# Fitting a minibinder to a U-box domain

How can a small protein grip a surface where greasy side chains lie among charged groups and exposed backbone? Covering the former is usually favorable, but covering the latter strips away water whose hydrogen bonds need replacing. That is the problem posed by this site on a eukaryotic U-box domain-containing protein, and the binder is a 92-residue helical miniprotein.

Target sequence: EVPDEYTCPITHELMTDPVLATDGHTYERTAIERWLQRRATSPKSGLALESTMLFPNHILRRIILEWKEMR

Starting binder: SKEERKEKLRRKISMASQFDGDPEEQYKFGKVMYESLKGEQEELGSELAQNVIDAYKNLEGLVKEGASDEEINEAFEELREKILEFLRYYAQ

In silico complex, binder last:
């Protein structure tokens, strides 16, 4: 069972490359990159993003990897 | 609206609090936040915004002169502090 906080809000699947967007939410990199190619808006709120820059969420990636090893 | 603007600021607080990048990513993140908040100076408060600008310019200068990762991280944490101070004041 995958914790909700480890799943991408766009795909609803476990993230493997979590990235932080400027709306303060973390997404699967490939999913948010595809979304942003069509529109520069938050998938969660629909509001415009001030930047389409994405930043790796290193802590979450480590947490997810550790969770996977514990099951 | 005012409430919509406050929610945007709360999202920025969440982003700045969660960011955990290395020095190269710190510079990129700092620039994104600097550009975002630079536009707010005229409407919300020039003193708090100026503190962010000053901290960003310090970080930018250190990066351009090739400062150590430790120096860049220290300057970035100061910038994060000023960003959060600005955002929390106006987002409540």
């Amino acid at each position: 069972e995958v914790p909700d906080e480890y799943t991408c809000p766009i795909t609803h699947e476990l993230m493997t490359d979590p990235v932080l967007a400027t709306d303060g939410h973390t997404y699967e990199r490939t999913a948010i990159e595809r979304w942003l190619q069509r529109r520069a808006t938050s998938p969660k709120s629909g509001l415009a993003l001030e930047s389409t820059m994405l930043f790796p969420n290193h802590i979450l990636r480590r947490i997810i990897l550790e969770w996977k090893e514990m099951r | 609206s005012k409430e919509e603007r406050k929610e945007k600021l709360r999202r920025k607080i969440s982003m700045a609090s969660q960011f955990d990048g290395d020095p190269e990513e710190q510079y990129k993140f700092g620039k994104v936040m600097y550009e975002s908040l630079k536009g707010e100076q005229e409407e919300l408060g020039s003193e708090l915004a100026q503190n962010v600008i000053d901290a960003y310019k310090n970080l930018e200068g250190l990066v351009k002169e090739g400062a150590s990762d430790e120096e860049i991280n220290e300057a970035f944490e100061e910038l994060r502090e000023k960003i959060l101070e600005f955002l929390r004041y106006y987002a409540q």

All structures and effects on binding here are a prediction model's estimates, not measurements. Each step makes one swap in the incumbent, the best design so far.

## 1. Ser14Ala

Binder Ser14, in the first helix, hydrogen-bonds to the backbone of target Gly24. Is Ser14Ala predicted to improve on the incumbent?

No, the two are roughly equal, and the starting design stays. Alanine only grazes Gly24. The hydroxyl's bond may be worth little more than the bond to water it replaces.

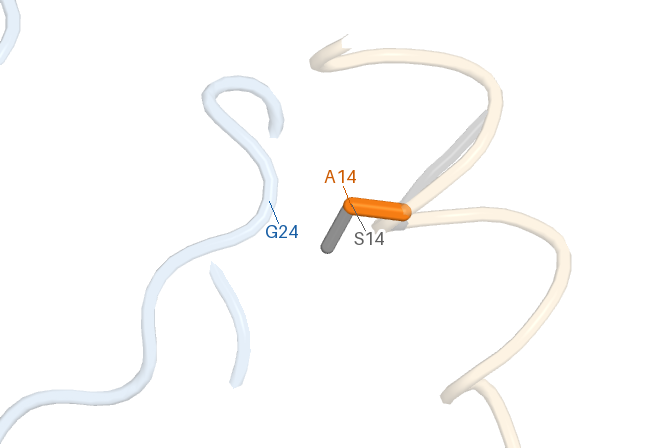
Ser14Ala beside target Gly24, with the old side chain gray, the new one orange and target residues blue. Each close-up shows one of several predicted models, with close polar atoms joined by dashes; the text follows the consensus of the predictions, so the two can differ.

## 2. Lys28Leu

Binder Lys28, in the second helix, brushes target Phe55. How does Lys28Leu bind compared with the incumbent?

It is predicted to bind more weakly, and is dropped. Leucine also just brushes Phe55, so it seems to give up a water-friendly charge without gaining any packing.

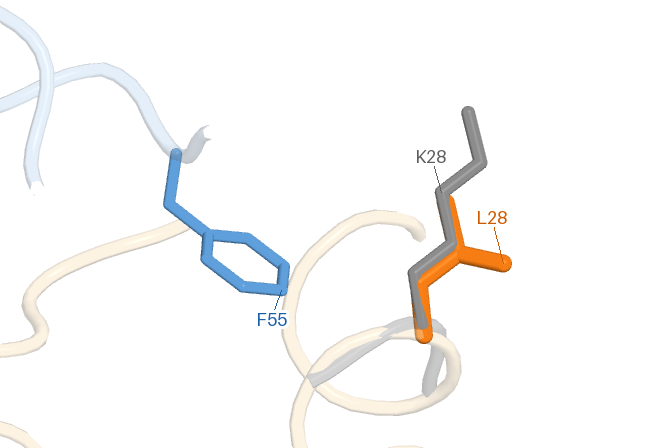
Lys28Leu beside target Phe55.

## 3. Ser36Ala

Farther along that helix, binder Ser36 hydrogen-bonds to target Glu50. Would Ser36Ala outcompete the incumbent?

No, it is expected to lose, and serine stays. Alanine makes only faint contact with Glu50 and has no hydroxyl to offer the carboxylate, which probably explains the loss.

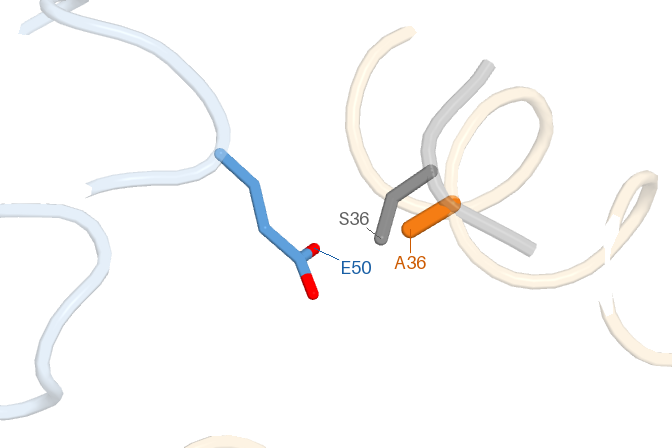
Ser36Ala beside target Glu50.

## 4. Glu25Gln

Binder Glu25, in the second helix, rests against target Pro56 and hydrogen-bonds to His58. Is Glu25Gln predicted to be an improvement?

No, it is a step backward and is discarded. Glutamine keeps the Pro56 contact but loses the bond to His58. Binder Ser14 and Asp20 also lose their bonds to the target backbone. Since the amide is about the same size, the carboxylate's charge and strength as an acceptor are likely what matter.

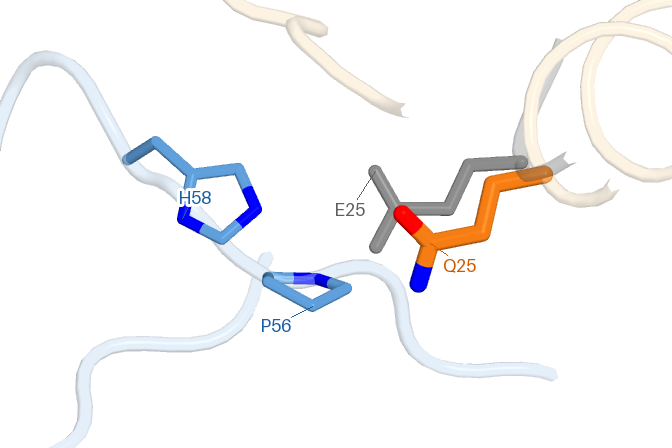
Glu25Gln beside target Pro56 and His58.

## 5. Gln18Glu

Binder Gln18, in the first helix, lies against target Leu20 and hydrogen-bonds to the Gly24 backbone. How does Gln18Glu compare in binding?

Its computed binding is weaker, so glutamine remains. Glutamate merely skims target Leu20, Gly24, Thr26 and Asn57, and binder Ser14 loses its bond to Gly24 too. An amide can donate a hydrogen bond to a backbone carbonyl and a carboxylate cannot, a likely cause.

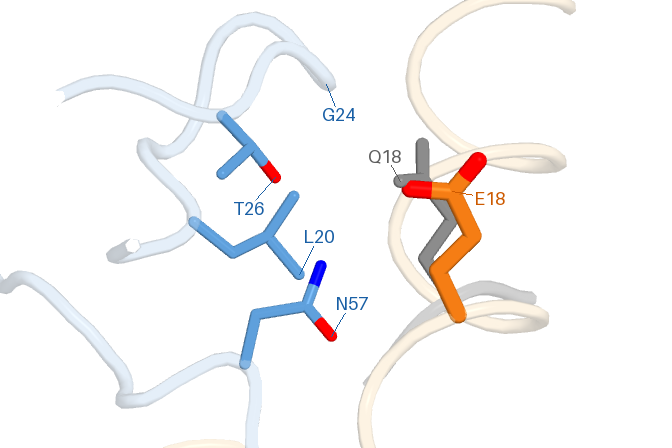
Gln18Glu among target Leu20, Gly24, Thr26 and Asn57.

## 6. Gly21Ala

Binder Gly21, in the loop between the first two helices, makes slight contact with target His58. Would Gly21Ala outcompete the incumbent?

No, it is predicted to lose by a wide margin, and glycine stays. The model cannot place this variant reliably, so there are no contacts to read. The loop may need backbone angles that suit only glycine, or may lack room for a methyl group.

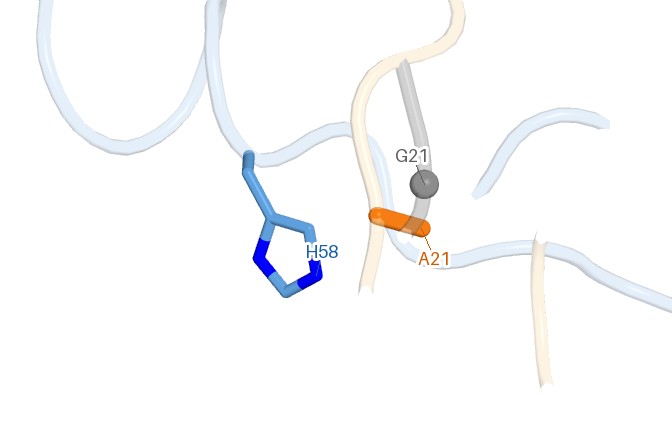
Gly21Ala near target His58.

## 7. Met15Ala

Binder Met15, in the first helix, presses against target Leu20 and Thr22. Is Met15Ala predicted to improve on the incumbent?

Yes, and it becomes the new incumbent. Alanine holds on to Thr22, although the Leu20 contact goes, as does the bond from binder Ser36 to target Glu50. Fewer contacts do not themselves explain a gain. Perhaps methionine crowds this spot, and a short side chain lets the helix sit more comfortably.

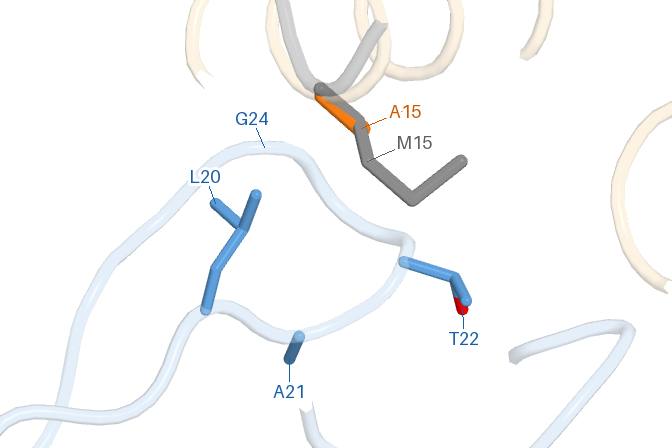
Met15Ala beside target Leu20, Ala21, Thr22 and Gly24.

## 8. Asp20Glu

Binder Asp20, in the loop, nestles against target His58 and Ile59 and hydrogen-bonds to their backbone. How does Asp20Glu bind relative to the incumbent, which now carries Ala15?

It is modelled as binding far more weakly, and is rejected. Glutamate touches Ile59 but loses the backbone bonds, and the return of binder Ser36's bond to target Glu50 does not compensate. Aspartate appears to cap the exposed NH groups at the start of a target helix, and an extra methylene probably spoils that geometry.

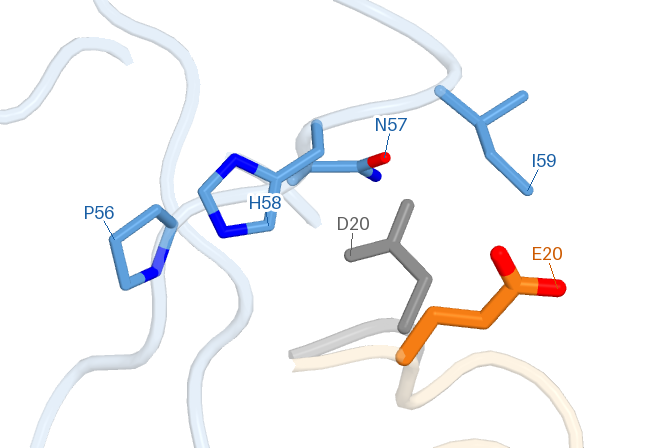
Asp20Glu beside target Pro56, Asn57, His58 and Ile59.

## 9. Glu81Lys

Binder Glu81, in the fourth helix, has no lasting contact with the target. Would Glu81Lys outcompete the incumbent?

Plausibly not: the predictions look evenly matched, and the incumbent stands. Lysine also stays clear of the target. Elsewhere, binder Ser36 regains its bond to target Glu50, while binder Glu40 comes near that same negative charge. The swap is probably too remote to matter much.

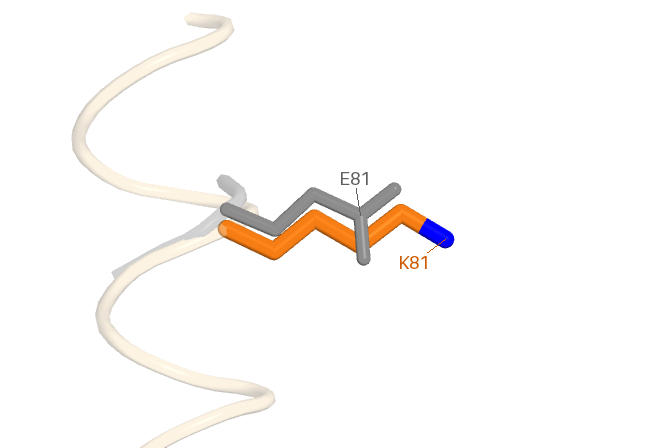
Glu81Lys, with no target residue near enough to be drawn.

## 10. Lys12Leu

Binder Lys12, in the first helix, forms a salt bridge with target Glu50. Is Lys12Leu predicted to be an improvement?

Yes, and the incumbent now carries Lys12Leu + Met15Ala. Leucine lies against Glu50, presumably along its hydrocarbon portion. An exposed salt bridge often earns little because water already satisfies both charges, so a less flexible, helix-friendly, nonpolar side chain may be the better bargain.

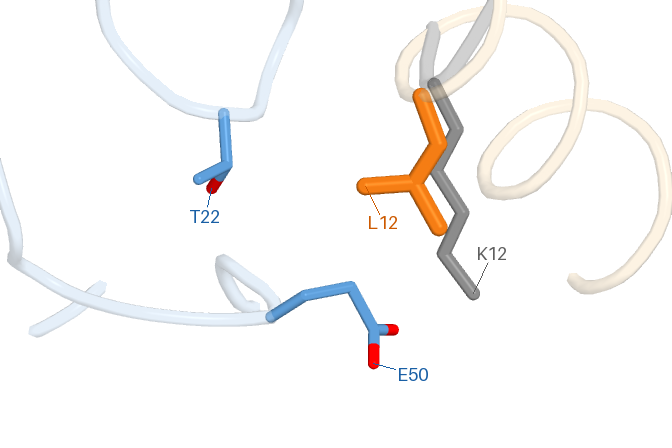
Lys12Leu beside target Thr22 and Glu50.

## 11. Lys8Met

One helical turn earlier, binder Lys8 leans on target Leu47. How does Lys8Met bind compared with the incumbent?

Its predicted binding is much weaker, and lysine is retained. Methionine touches target Asp23 as well as Leu47, and contacts reshuffle along the helix. Binder Arg5 gains a salt bridge to target Glu50, Arg11 trades Asp23 for His25, Ala15 trades Thr22 for Leu20, and Leu12 leaves Glu50. Lysine's charge may suit the acidic surroundings and help keep the helix in register.

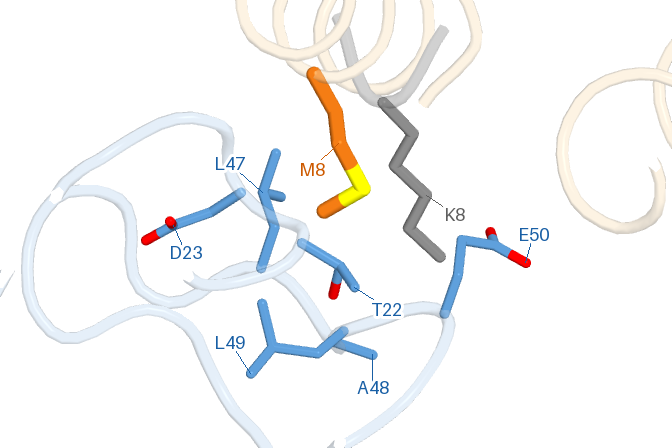
Lys8Met among target Thr22, Asp23, Leu47, Ala48, Leu49 and Glu50.

## 12. Glu25Lys

Binder Glu25 still contacts target Pro56 and hydrogen-bonds to His58. Would Glu25Lys outcompete the incumbent?

No, it is expected to lose badly, and is set aside. Lysine scarcely reaches Pro56, the His58 bond is gone, and the binder shifts on the target. Binder Lys8 meets target Asp23 and Arg11 moves from Asp23 to Gly24 and His25, while Glu4 leaves Leu47 and Leu12 leaves Glu50. Together with step 4, this suggests that His58 prefers a negatively charged partner.

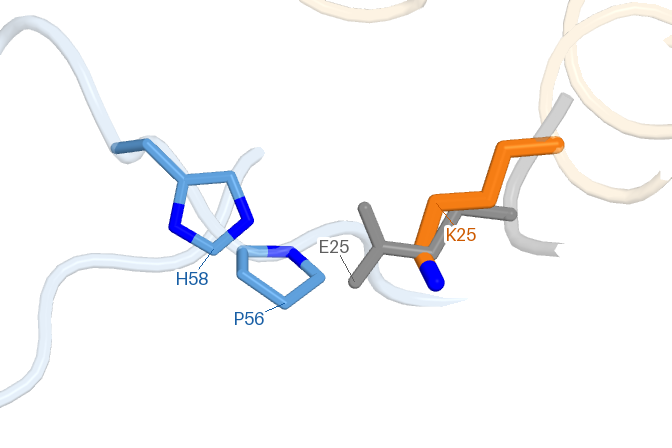
Glu25Lys beside target Pro56 and His58.

## 13. Ala15Gln

Binder Ala15 sits against target Thr22. Is Ala15Gln predicted to improve on the incumbent?

No, it is a long step backward, so alanine stays. No dependable binding arrangement emerges. Glutamine restores roughly the bulk of methionine and adds a polar tip, which would fit the idea of a cramped, largely nonpolar spot.

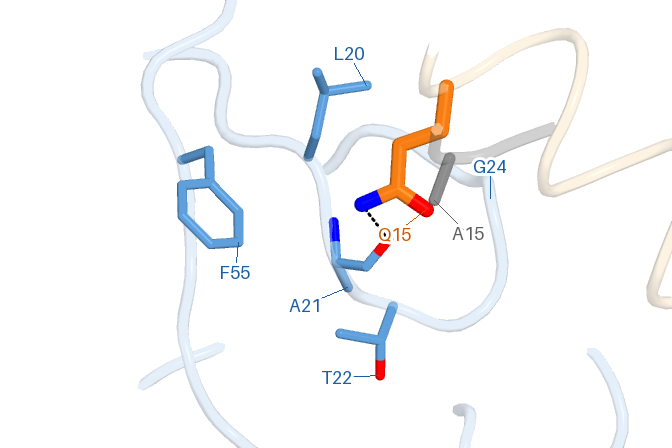
Ala15Gln near target Leu20, Ala21, Thr22, Gly24 and Phe55.

## 14. Phe29Trp

Binder Phe29, in the second helix, packs against target Phe55. How does Phe29Trp compare in binding?

It is computed to bind far more weakly, and is not kept. Tryptophan still meets Phe55, and binder Arg11 even gains a hydrogen bond to target His25, so the contacts do not explain the drop. The larger ring may strain the local fit.

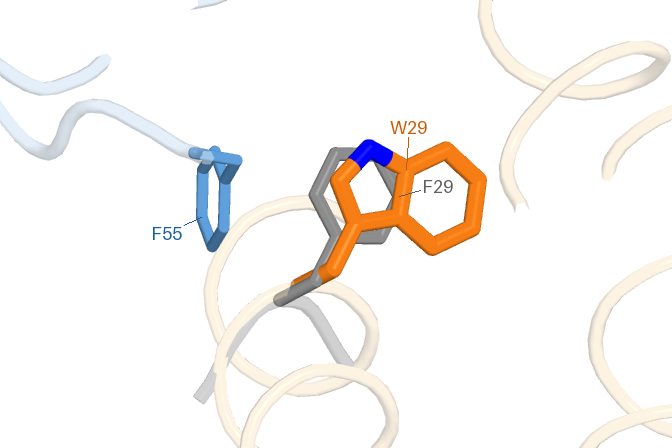
Phe29Trp beside target Phe55.

## 15. Glu25Gln

Binder Glu25 keeps its hold on target Pro56 and His58. With Leu12 and Ala15 now in the binder, would Glu25Gln outcompete the incumbent?

No, it is again predicted to lose, and glutamate remains. Glutamine only grazes target Leu54, Phe55 and Pro56, with no bond to His58, and binder Glu4 slips off target Leu47. The same result in a second background strengthens the case for the carboxylate.

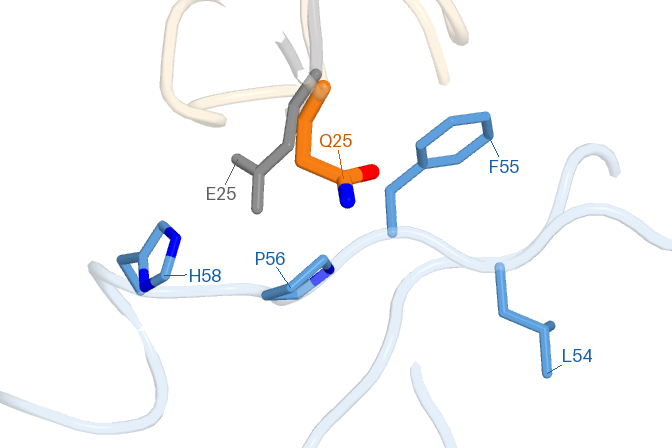
Glu25Gln near target Leu54, Phe55, Pro56 and His58.

## 16. Glu40Ile

Binder Glu40 lies in a loop and makes no persistent contact with the target. Is Glu40Ile predicted to be an improvement?

No, it is a step backward and is dropped. Isoleucine does not engage the target either, so contacts offer no explanation. A greasy, branched side chain may simply suit this loop poorly.

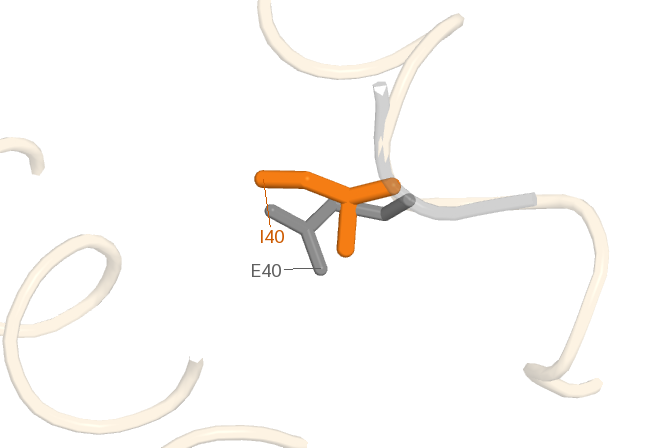
Glu40Ile, with no target residue near enough to be drawn.

## 17. Asp20Glu

Binder Asp20 still lies against target His58 and Ile59, bonded to their backbone. How does Asp20Glu bind now that the binder also carries Leu12?

Its predicted binding is again far weaker, and aspartate stays. Glutamate keeps only the packing against Ile59, and binder Glu25 loses touch with target Pro56. Since the charge is unchanged, side-chain length is the likely issue.

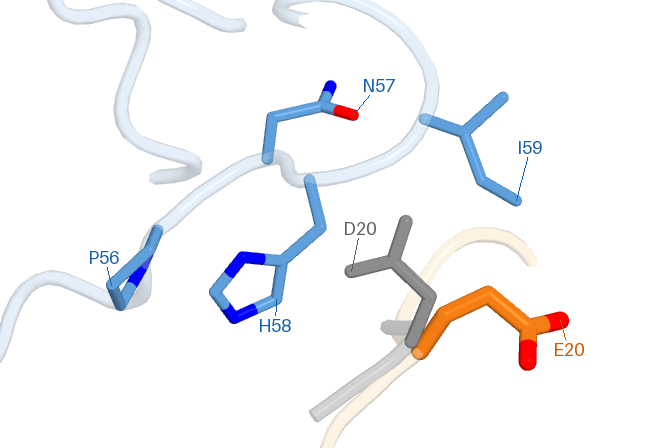
Asp20Glu beside target Pro56, Asn57, His58 and Ile59.

## What does this target want from a binder?

The best design is Lys12Leu + Met15Ala. It is predicted to be far better than the start, and its interface is modelled with confidence.

Final binder: SKEERKEKLRRLISAASQFDGDPEEQYKFGKVMYESLKGEQEELGSELAQNVIDAYKNLEGLVKEGASDEEINEAFEELREKILEFLRYYAQ

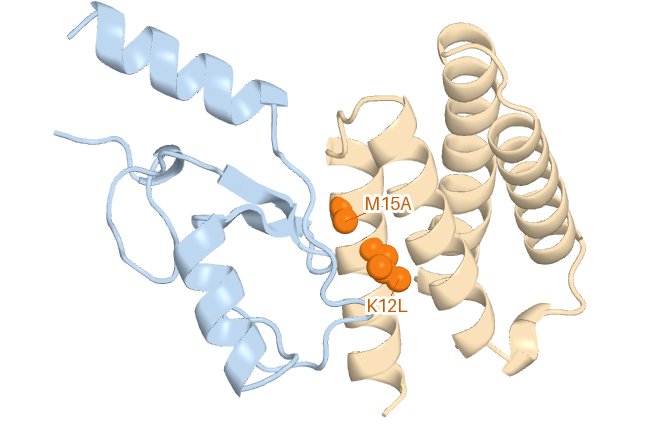
The whole final complex, with the target pale blue, the binder pale orange and the side chains that differ from the start as orange spheres.

The predictions favor precisely fitted polar anchors. Binder position 20 wants the short carboxylate of aspartate for the backbone of target His58 and Ile59, with glycine beside it at 21. Position 25 wants glutamate for target His58, and position 18 wants glutamine's amide for the Gly24 backbone.

Around these anchors, the predictions favor packing of modest size. On the binder's first helix, that means alanine at 15 against target Thr22, leucine at 12 against Glu50, and lysine at 8 against Leu47. Binder Phe19 and Phe29 cover target Phe55. Binder Glu4 and Glu7 on target Leu47, Arg11 on Asp23, Lys28 on Met53, and Val32 on Ser51 and Met53 complete the interface. Binder positions 14 and 81 tolerate the swaps tried, while serine beats alanine at 36 in the starting design.

The predictions disfavor lengthening binder Asp20, neutralizing or reversing Glu25, making position 18 acidic, and adding bulk at 15, 21 or 29. They also disfavor the nonpolar swaps tried at 8, 28 and 40, so the gain from leucine at 12 is no general license to remove charges.